# A nanobody against an eL8/eL30/eS12/Gadd45 domain protein

The starting design was a 123-residue nanobody (VHH), modelled with its three CDR loops and part of its framework against a ribosomal protein eL8/eL30/eS12/Gadd45 domain-containing protein from Gemmatimonadota.

Target sequence: MAEGIPRPIPPPERALADILGLAARARALVHGTDMTRKAVREGEVRSVLLAGDAAPAQAQKLVPLLEARRVPFHVCLSREALGFAIGRGPVSAVGITNDSFAKRVAVLVAALSSPQG

Starting nanobody: QLQLQESGPGLVKPSETLSLTCTVSGGSISDSFSHWGWIRQPPGKGLEWIGDINFARHTIYNPSLENRVTISVDTSKNQFSLKLSSVTAADTAVYYCARKLYYYGSPHVKYVRGQGTLVTVSS

This is the structural model for those sequences.
């Protein structure tokens, strides 16, 4: 029974999770710090999401490589939320390997981080 | 202490290009955890995100504006700029530059915004 009430607009984090789930099913991302580092070295990664509560050692493995290869990244979501979005347990990083998905994700992340007025 | 200051003409004629510069002091435009952005608030309306640029010079634009927007960086002057082409009265707004700082240990971005500059589009 879905009557009388228009569907609410999804919260911005949910829209991001939906796009990440779609990217995962389309095999347009890699997940986890080691897989992401490997894909970055191979030139496959267009952008990275790094979980806000990623362990220091995980961030230290990844961020300097992203800087050296000039791969953009965002810090957003928790490890739990990021993992859940892609159908996995908690993950510290996701590397998006497809230009179209990378753009869609980046727009949503940028919108999420914008001030509300 | 990081400070952002918008500069540029306050009056722009319809069909022309709106051009603003943001000067950053107390921090580096090249910081890899910072994304540098433009937002605007039309009179009586809410804030509208325009776009961001990052350390890799990768730009991300609001899809509703992307055909008319260019954001660029001048690292030698520690500045970033906005150009919005083909303006109309609907582009009249207070324009703000901002830094979105992604930092370690939080899923939330830290946000610093300039004072804002009114740009009026009028004949």
């Amino acid at each position: 029974m879905a009557e009388g009430i228009p569907r609410p607009i999804p919260p911005p984090e949910r829209a991001l999770a939906d796009i990440l789930g779609l990217a995962a099913r389309a095999r347009a991302l890699v997940h986890g710090t080691d897989m992401t580092r490997k894909a970055v070295r191979e030139g496959e990664v267009r952008s990275v999401l790094l979980a806000g509560d990623a362990a220091p050692a995980q961030a230290q493995k990844l961020v300097p490589l992203l800087e050296a290869r000039r791969v953009p990244f965002h810090v957003c979501l928790s490890r739990e939320a990021l993992g859940f979005a892609i159908g996995r347990g908690p993950v510290s990083a996701v590397g998006i390997t497809n230009d179209s998905f990378a753009k869609r994700v980046a727009v949503l992340v940028a919108a999420l981080s914008s001030p509300q007025g | 202490q990081l400070q952002l200051q918008e500069s540029g003409p306050g009056l722009v004629k319809p069909s022309e290009t709106l051009s603003l510069t943001c000067t950053v002091s107390g921090g580096s435009i090249s910081d890899s955890f910072s994304h540098w952005g433009w937002i605007r608030q039309p009179p009586g309306k809410g804030l509208e995100w325009i776009g961001d640029i990052n350390f890799a010079r990768h730009t991300i634009y609001n899809p509703s504006l992307e055909n008319r927007v260019t954001i660029s960086v001048d690292t030698s002057k520690n500045q970033f700029s906005l150009k919005l082409s083909s303006v109309t009265a609907a582009d009249t707004a207070v324009y703000y530059c901002a830094r979105k700082l992604y930092y370690y240990g939080s899923p939330h971005v830290k946000y610093v915004r300039g004072q804002g500059t009114l740009v009026t589009v009028s004949s």

All structures and binding outcomes here were computational estimates, and none was measured. Numbering is sequential along each chain and follows no antibody scheme.

CDR1 and CDR2 lay across the target's Phe73–Val75 strand and the helix carrying Glu67. CDR2 and the framework met another target helix, around Ala106 and Ala110, where binder Glu66 formed a salt bridge with target Lys103. CDR3 stretched from the target's Gly52 loop to its C-terminal tail at Pro115.

## CDR3 along the C-terminal helix and tail

Trial 1 introduced K100R in CDR3, and computed binding fell far below that of the start. Binder Lys100 had rested against target Ser113 and hydrogen-bonded to Ser114 and the Ala110 backbone. The variant could not be placed reliably on the target. Arginine keeps the positive charge, so the difficulty may have been fitting its broader tip at the helix end.

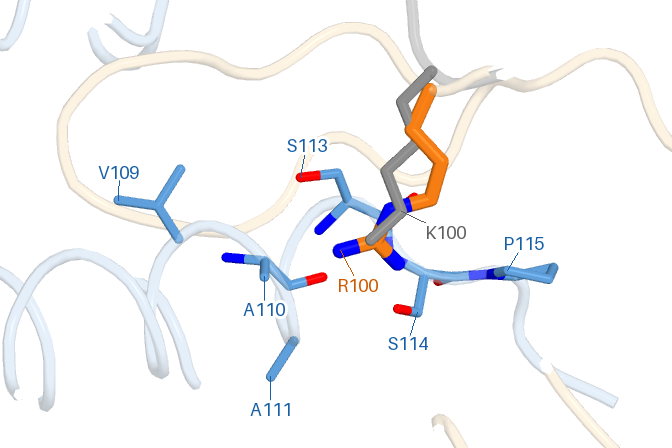
K100R overlaid on the starting pose near target Ala110, Ser113 and Ser114, with the old side chain gray, the new one orange and target residues blue. Each close-up shows one of several predicted models, with close polar atoms joined by dashes; the description keeps to bonds found in a majority of the models.

Trial 2, Y111K, gave a much poorer predicted binder than the start. This CDR3 tyrosine had lain against target Pro115, and with lysine no dependable binding arrangement emerged. Aromatic rings pair well with proline, and a flexible, charged chain probably could not supply the same surface.

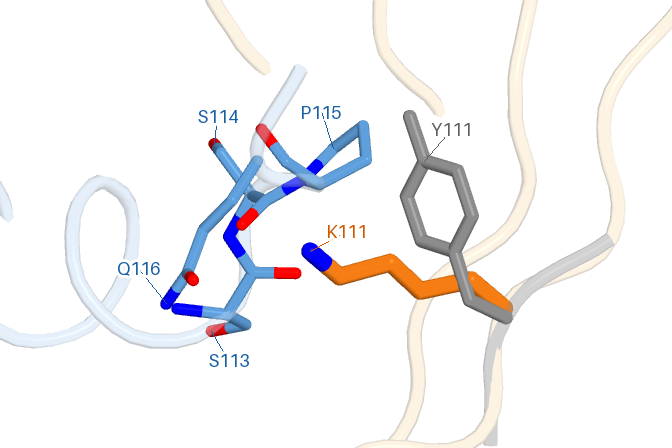
Y111K overlaid on the starting pose, beside target Ser114, Pro115 and Gln116.

In trial 3, Y102W left computed binding about level, and the start remained the current lead. Binder Tyr102 had touched target His74 and Val75 and hydrogen-bonded to Ser113. Tryptophan, larger and without the hydroxyl, kept only the Val75 contact. The contacts did not explain why this cost so little.

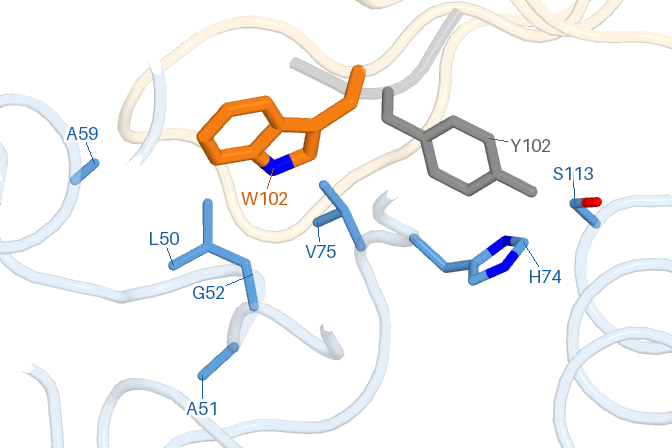
Y102W among target His74, Val75 and Ser113.

Trial 4 combined R57E, K100N and V109S and came out far behind the start in the prediction. Binder Arg57 had only grazed target Arg70, while binder Val109 and Lys100 both met target Ser113. The variant's placement was uncertain. Asparagine may have been too short to make lysine's hydrogen bonds, but its effect could not be separated from the other changes.

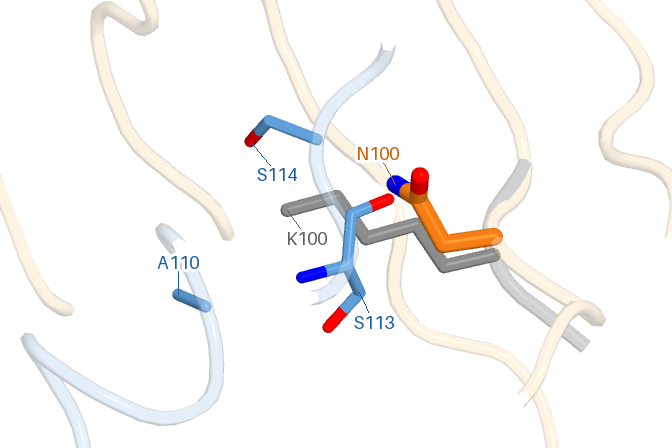
K100N overlaid on the starting pose, near target Ala110, Ser113 and Ser114.

## The surfaces flanking the target strand

With Y104L in trial 5, the modelled interaction became much stronger, and this variant replaced the start as the current lead. CDR3's Tyr104 had lain against target Pro56 and Ala59. Leucine kept Ala59 and exchanged Pro56 for Leu50, suggesting that a branched, nonpolar side chain fitted this hydrophobic patch better than a long ring with a polar tip. The gain came even though binder Trp49 lost contact with target Val107.

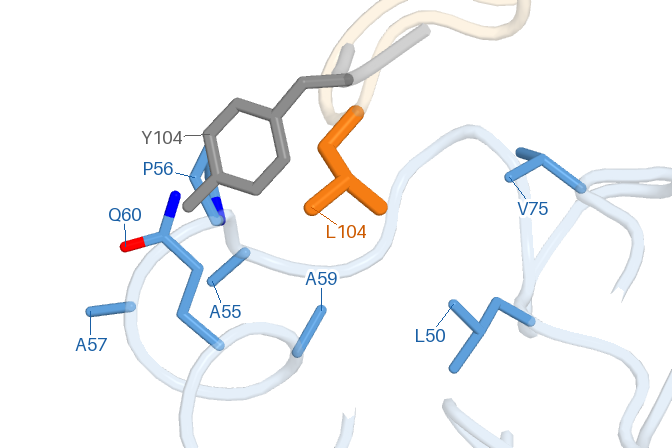
Y104L near target Leu50, Pro56 and Ala59.

Trial 6 added I60V in CDR2, which the calculation favored, so the current lead now carried both changes. Valine touched target Ala106 and Val107 just as isoleucine had, while binder Leu104 gained a contact with target Val75. Trimming one carbon may have let the nanobody settle differently without giving up its hydrophobic contact with the helix.

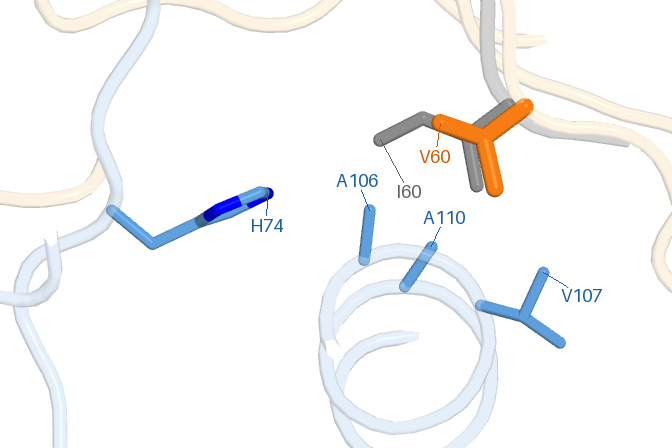
I60V facing target Ala106, Val107 and Ala110.

## Around target Pro72, Pro115 and Gly52

Trial 7 made H58S, P107L and Y111I together and was strongly disfavored by the calculation against the current lead. Binder His58 had met target Pro72, binder Pro107 had no consistent partner, and binder Tyr111 had covered target Pro115. No trustworthy model of the complex resulted. Trial 2 made the loss of Tyr111 a suspect, though this combination alone could not establish that.

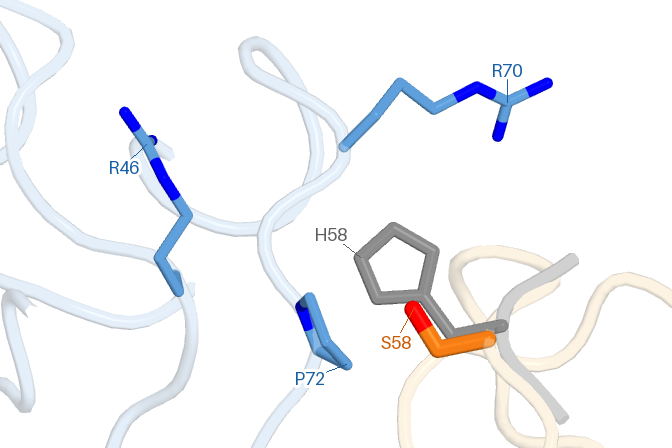
H58S overlaid on the current lead's pose, near target Arg70 and Pro72.

Computed binding dropped sharply with N54Y in trial 8. CDR2's Asn54 had only brushed target Pro72, whereas tyrosine pressed against both Pro72 and His74, and binder Lys100 gained a hydrogen bond to target Ser113. However, binder His35 lost its hydrogen bond to the target's Phe73 backbone, and binder Ala56 came away from target Arg70 and Pro72. The bulky ring seemed to make its own contacts at its neighbors' expense.

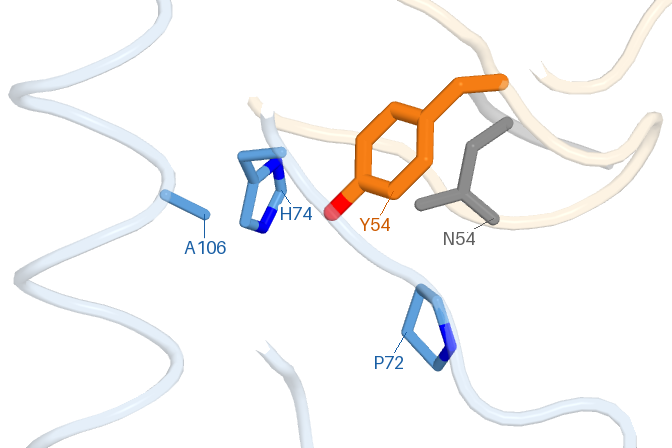
N54Y beside target Pro72 and His74.

Trial 9 tested Y111I alone, and it fell far behind the current lead in the prediction. Without the ring that had met target Pro115, the nanobody again had no reliable placement. This change was therefore enough to produce a loss like trial 7's. As neither lysine nor isoleucine could substitute, the site probably needed a flat aromatic face more than simple hydrophobicity.

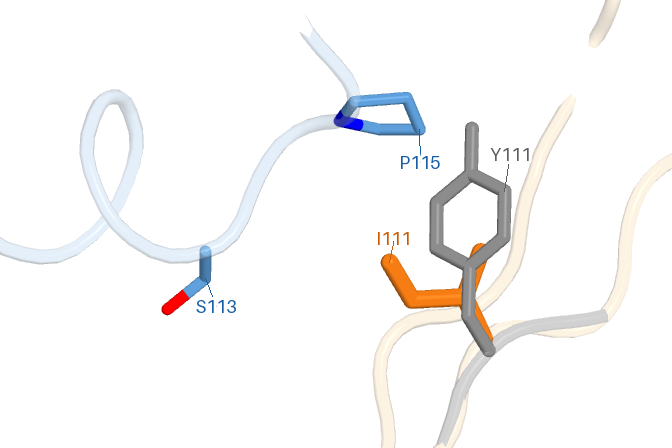
Y111I overlaid on the current lead's pose, by target Ser113 and Pro115.

Trial 10 combined H58S, P107L and H108R, giving a better predicted binder that became the current lead. Unlike the proline before it, binder Leu107 settled against target Gly52, Leu77 and Ser78. Binder Ser58 kept only a trace of histidine's contact with target Pro72, and binder position 108 had no lasting partner before or after. The added nonpolar contact from leucine was the most plausible explanation, but none of these changes was tested alone.

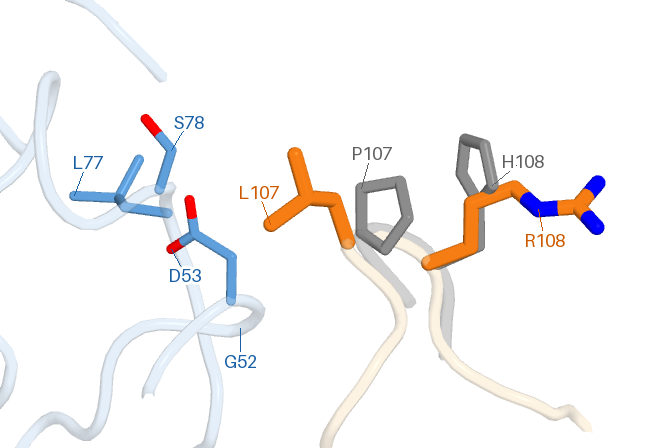
P107L and H108R, with target Gly52, Asp53, Leu77 and Ser78.

## Along the target strand and its surroundings

Y103G, in trial 11, made no appreciable difference to computed binding and was not kept. Both tyrosine and glycine at this CDR3 position had only marginal contact with target Val75. Removing an entire ring apparently mattered little when that ring lay largely outside the interface.

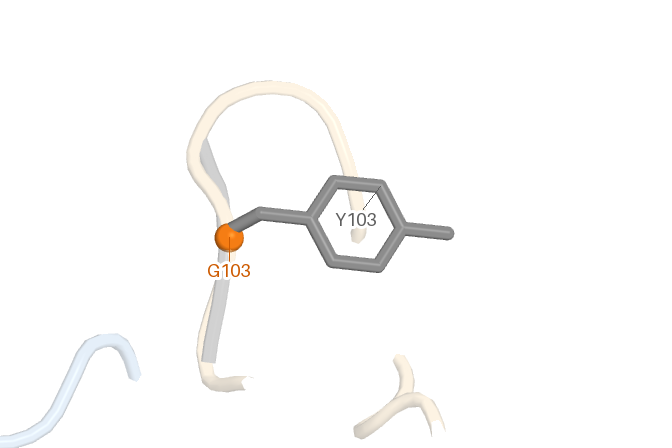
Y103G, with no target residue near enough to be drawn.

Trial 12 brought together F55H, S106G and Y111T, and the modelled interaction became much weaker than the current lead's. Binder Phe55 had spanned target Glu67 and the stretch from Arg70 to Phe73, while binder Ser106 only skimmed target Gly52 and Val75. The new contacts could not be read with confidence. Removing the binder's Tyr111 from target Pro115 could have sufficed, although a smaller, more polar ring at position 55 may have contributed.

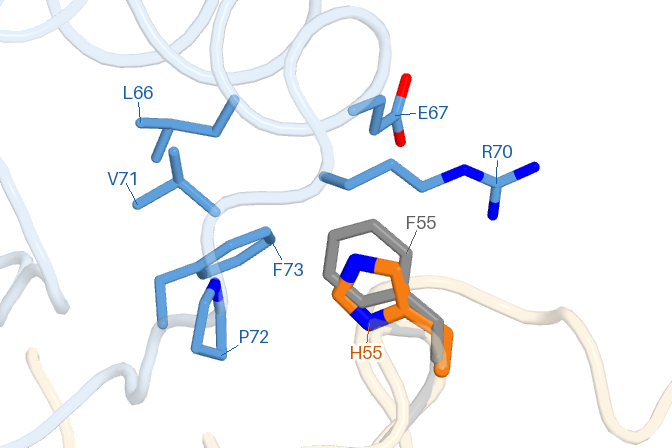
F55H overlaid on the current lead's pose, among target Glu67, Arg70, Pro72 and Phe73.

Trial 13 repeated Y102W, now on the current lead, and computed binding went down. Here binder Tyr102 had touched target His74, Val75, Val109 and Ser113, with a hydrogen bond to that serine. Tryptophan still touched Val75 and Ser113 but lacked the bond. Binder Lys100 gained a hydrogen bond to target Ser113, while binder His35 lost one to target His74. A change that was neutral in trial 3 perhaps cost more because this interface had more to disturb.

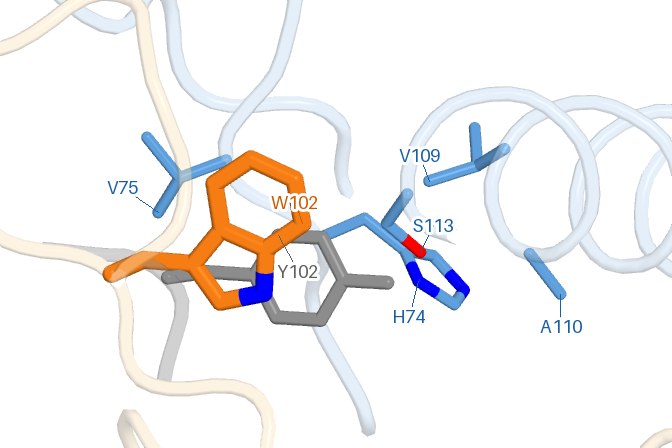
Y102W near target His74, Val75, Val109 and Ser113.

The calculation disfavored S58D in trial 14, leaving the current lead in place. This CDR2 aspartate made fuller contact with target Pro72 than serine had, but binder His35 lost its hydrogen bond to target His74. That loss, or the cost of holding a charged group against nonpolar proline, may have outweighed the extra contact.

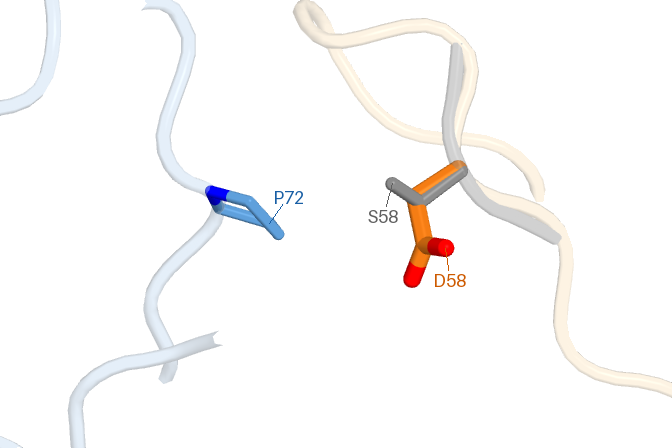
S58D next to target Pro72.

Trial 15, F55P, produced a far poorer predicted binder than the current lead. Phenylalanine's broad contact with target Glu67 and Arg70 through Phe73 gave way to just a backbone hydrogen bond with Arg70. Binder Ser32 also parted from target Phe73, and binder His35 and Tyr102 lost their hydrogen bonds to target His74 and Ser113, respectively. Proline removes the aromatic surface and restricts the backbone, which could explain why the disruption spread beyond CDR2.

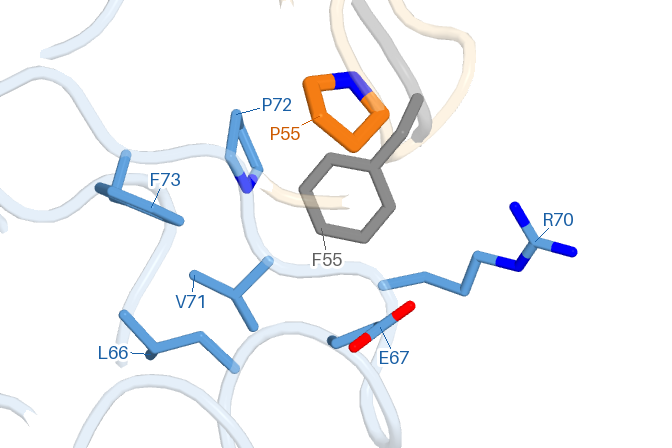
F55P among target Glu67, Arg70, Val71, Pro72 and Phe73.

In trial 16, D52Y, N54P and L107I together came out far behind the current lead in the prediction. Binder Asp52 and Asn54 had made only glancing contact with target Ala110 and Pro72, respectively, while binder Leu107 lay against target Gly52, Leu77 and Ser78. The variant had no well-defined position on the target. Crowding or distortion in CDR2 and the different branching of isoleucine in CDR3 were all possible causes.

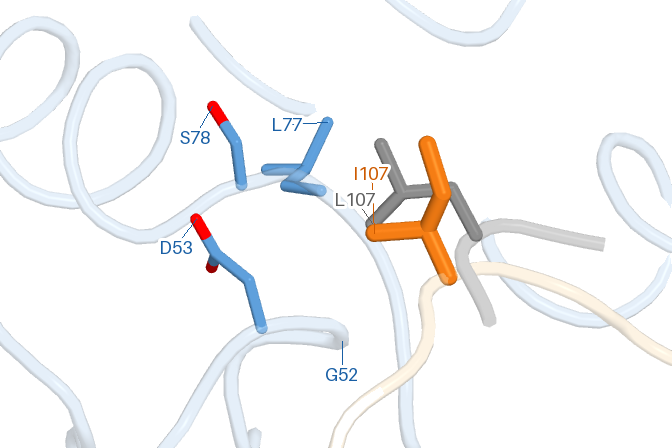
L107I with target Gly52, Asp53, Leu77 and Ser78.

Trial 17 made Y61V in CDR2 and roughly tied with the current lead in the prediction, so it was not carried forward. Either side chain scarcely reached target Val107, consistent with a peripheral position where size mattered little.

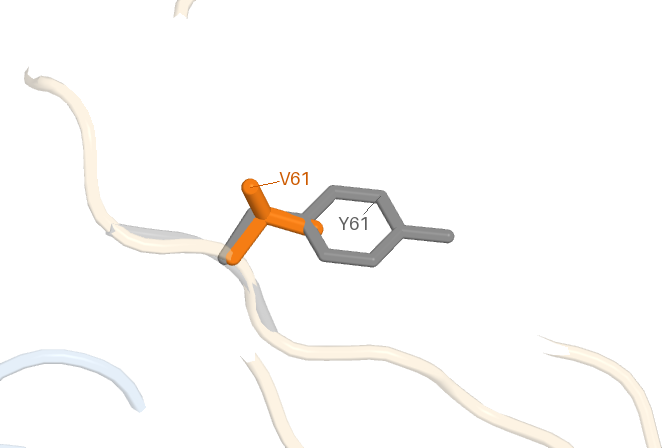
Y61V, with no target residue close enough to appear.

Trial 18 combined H35Y, F55K and V60Y, and computed binding fell steeply from the current lead. Binder His35 had hydrogen-bonded to target His74 and the Phe73 backbone, binder Phe55 had covered the adjoining loop, and binder Val60 had met target Ala106 and Val107. No convincing complex was predicted. The tyrosines may have crowded their sites, and lysine may have been a poor substitute for a nonpolar ring, but the individual effects were unresolved.

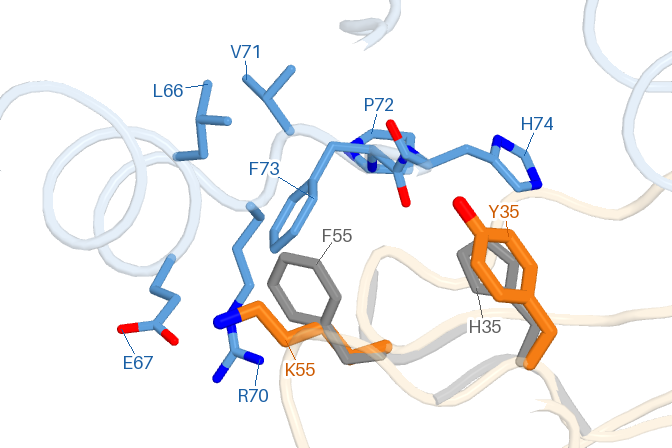
F55K and H35Y overlaid on the current lead's pose, near target Glu67, Arg70, Phe73 and His74.

## The whole interface

The best design overall was that of trial 10, carrying H58S, I60V, Y104L, P107L and H108R. It was a far better predicted binder than the start, with a confidently modelled interface.

Final nanobody: QLQLQESGPGLVKPSETLSLTCTVSGGSISDSFSHWGWIRQPPGKGLEWIGDINFARSTVYNPSLENRVTISVDTSKNQFSLKLSSVTAADTAVYYCARKLYYLGSLRVKYVRGQGTLVTVSS

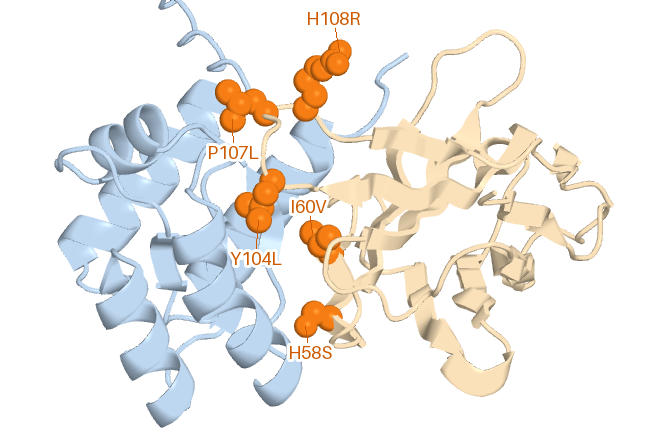
The whole final complex, with the target pale blue, the binder pale orange and side chains that differ from the start as orange spheres.

At the target's C-terminal end, the predictions favored binder Lys100 for hydrogen bonds to Ala110 and Ser114, and the ring of binder Tyr111 against target Pro115. Around the strand, they favored the broad aromatic surface of binder Phe55, with binder His35 and Tyr102 keeping their hydrogen bonds. On the flanks, aliphatic side chains were preferred: binder Leu104 by target Ala59 and Val75, the compact binder Val60 against target Ala106 and Val107, and, less certainly, binder Leu107 by target Leu77.

The calculations argued against replacing binder Lys100, even with arginine, or removing the rings at binder positions 55 and 111. They also disfavored a bulky tyrosine at 54, aspartate at 58 and, in the best design, tryptophan at 102, while positions 61 and 103 tolerated smaller residues. Extra contact brought no predicted benefit when it came with the loss of hydrogen bonds to the target strand.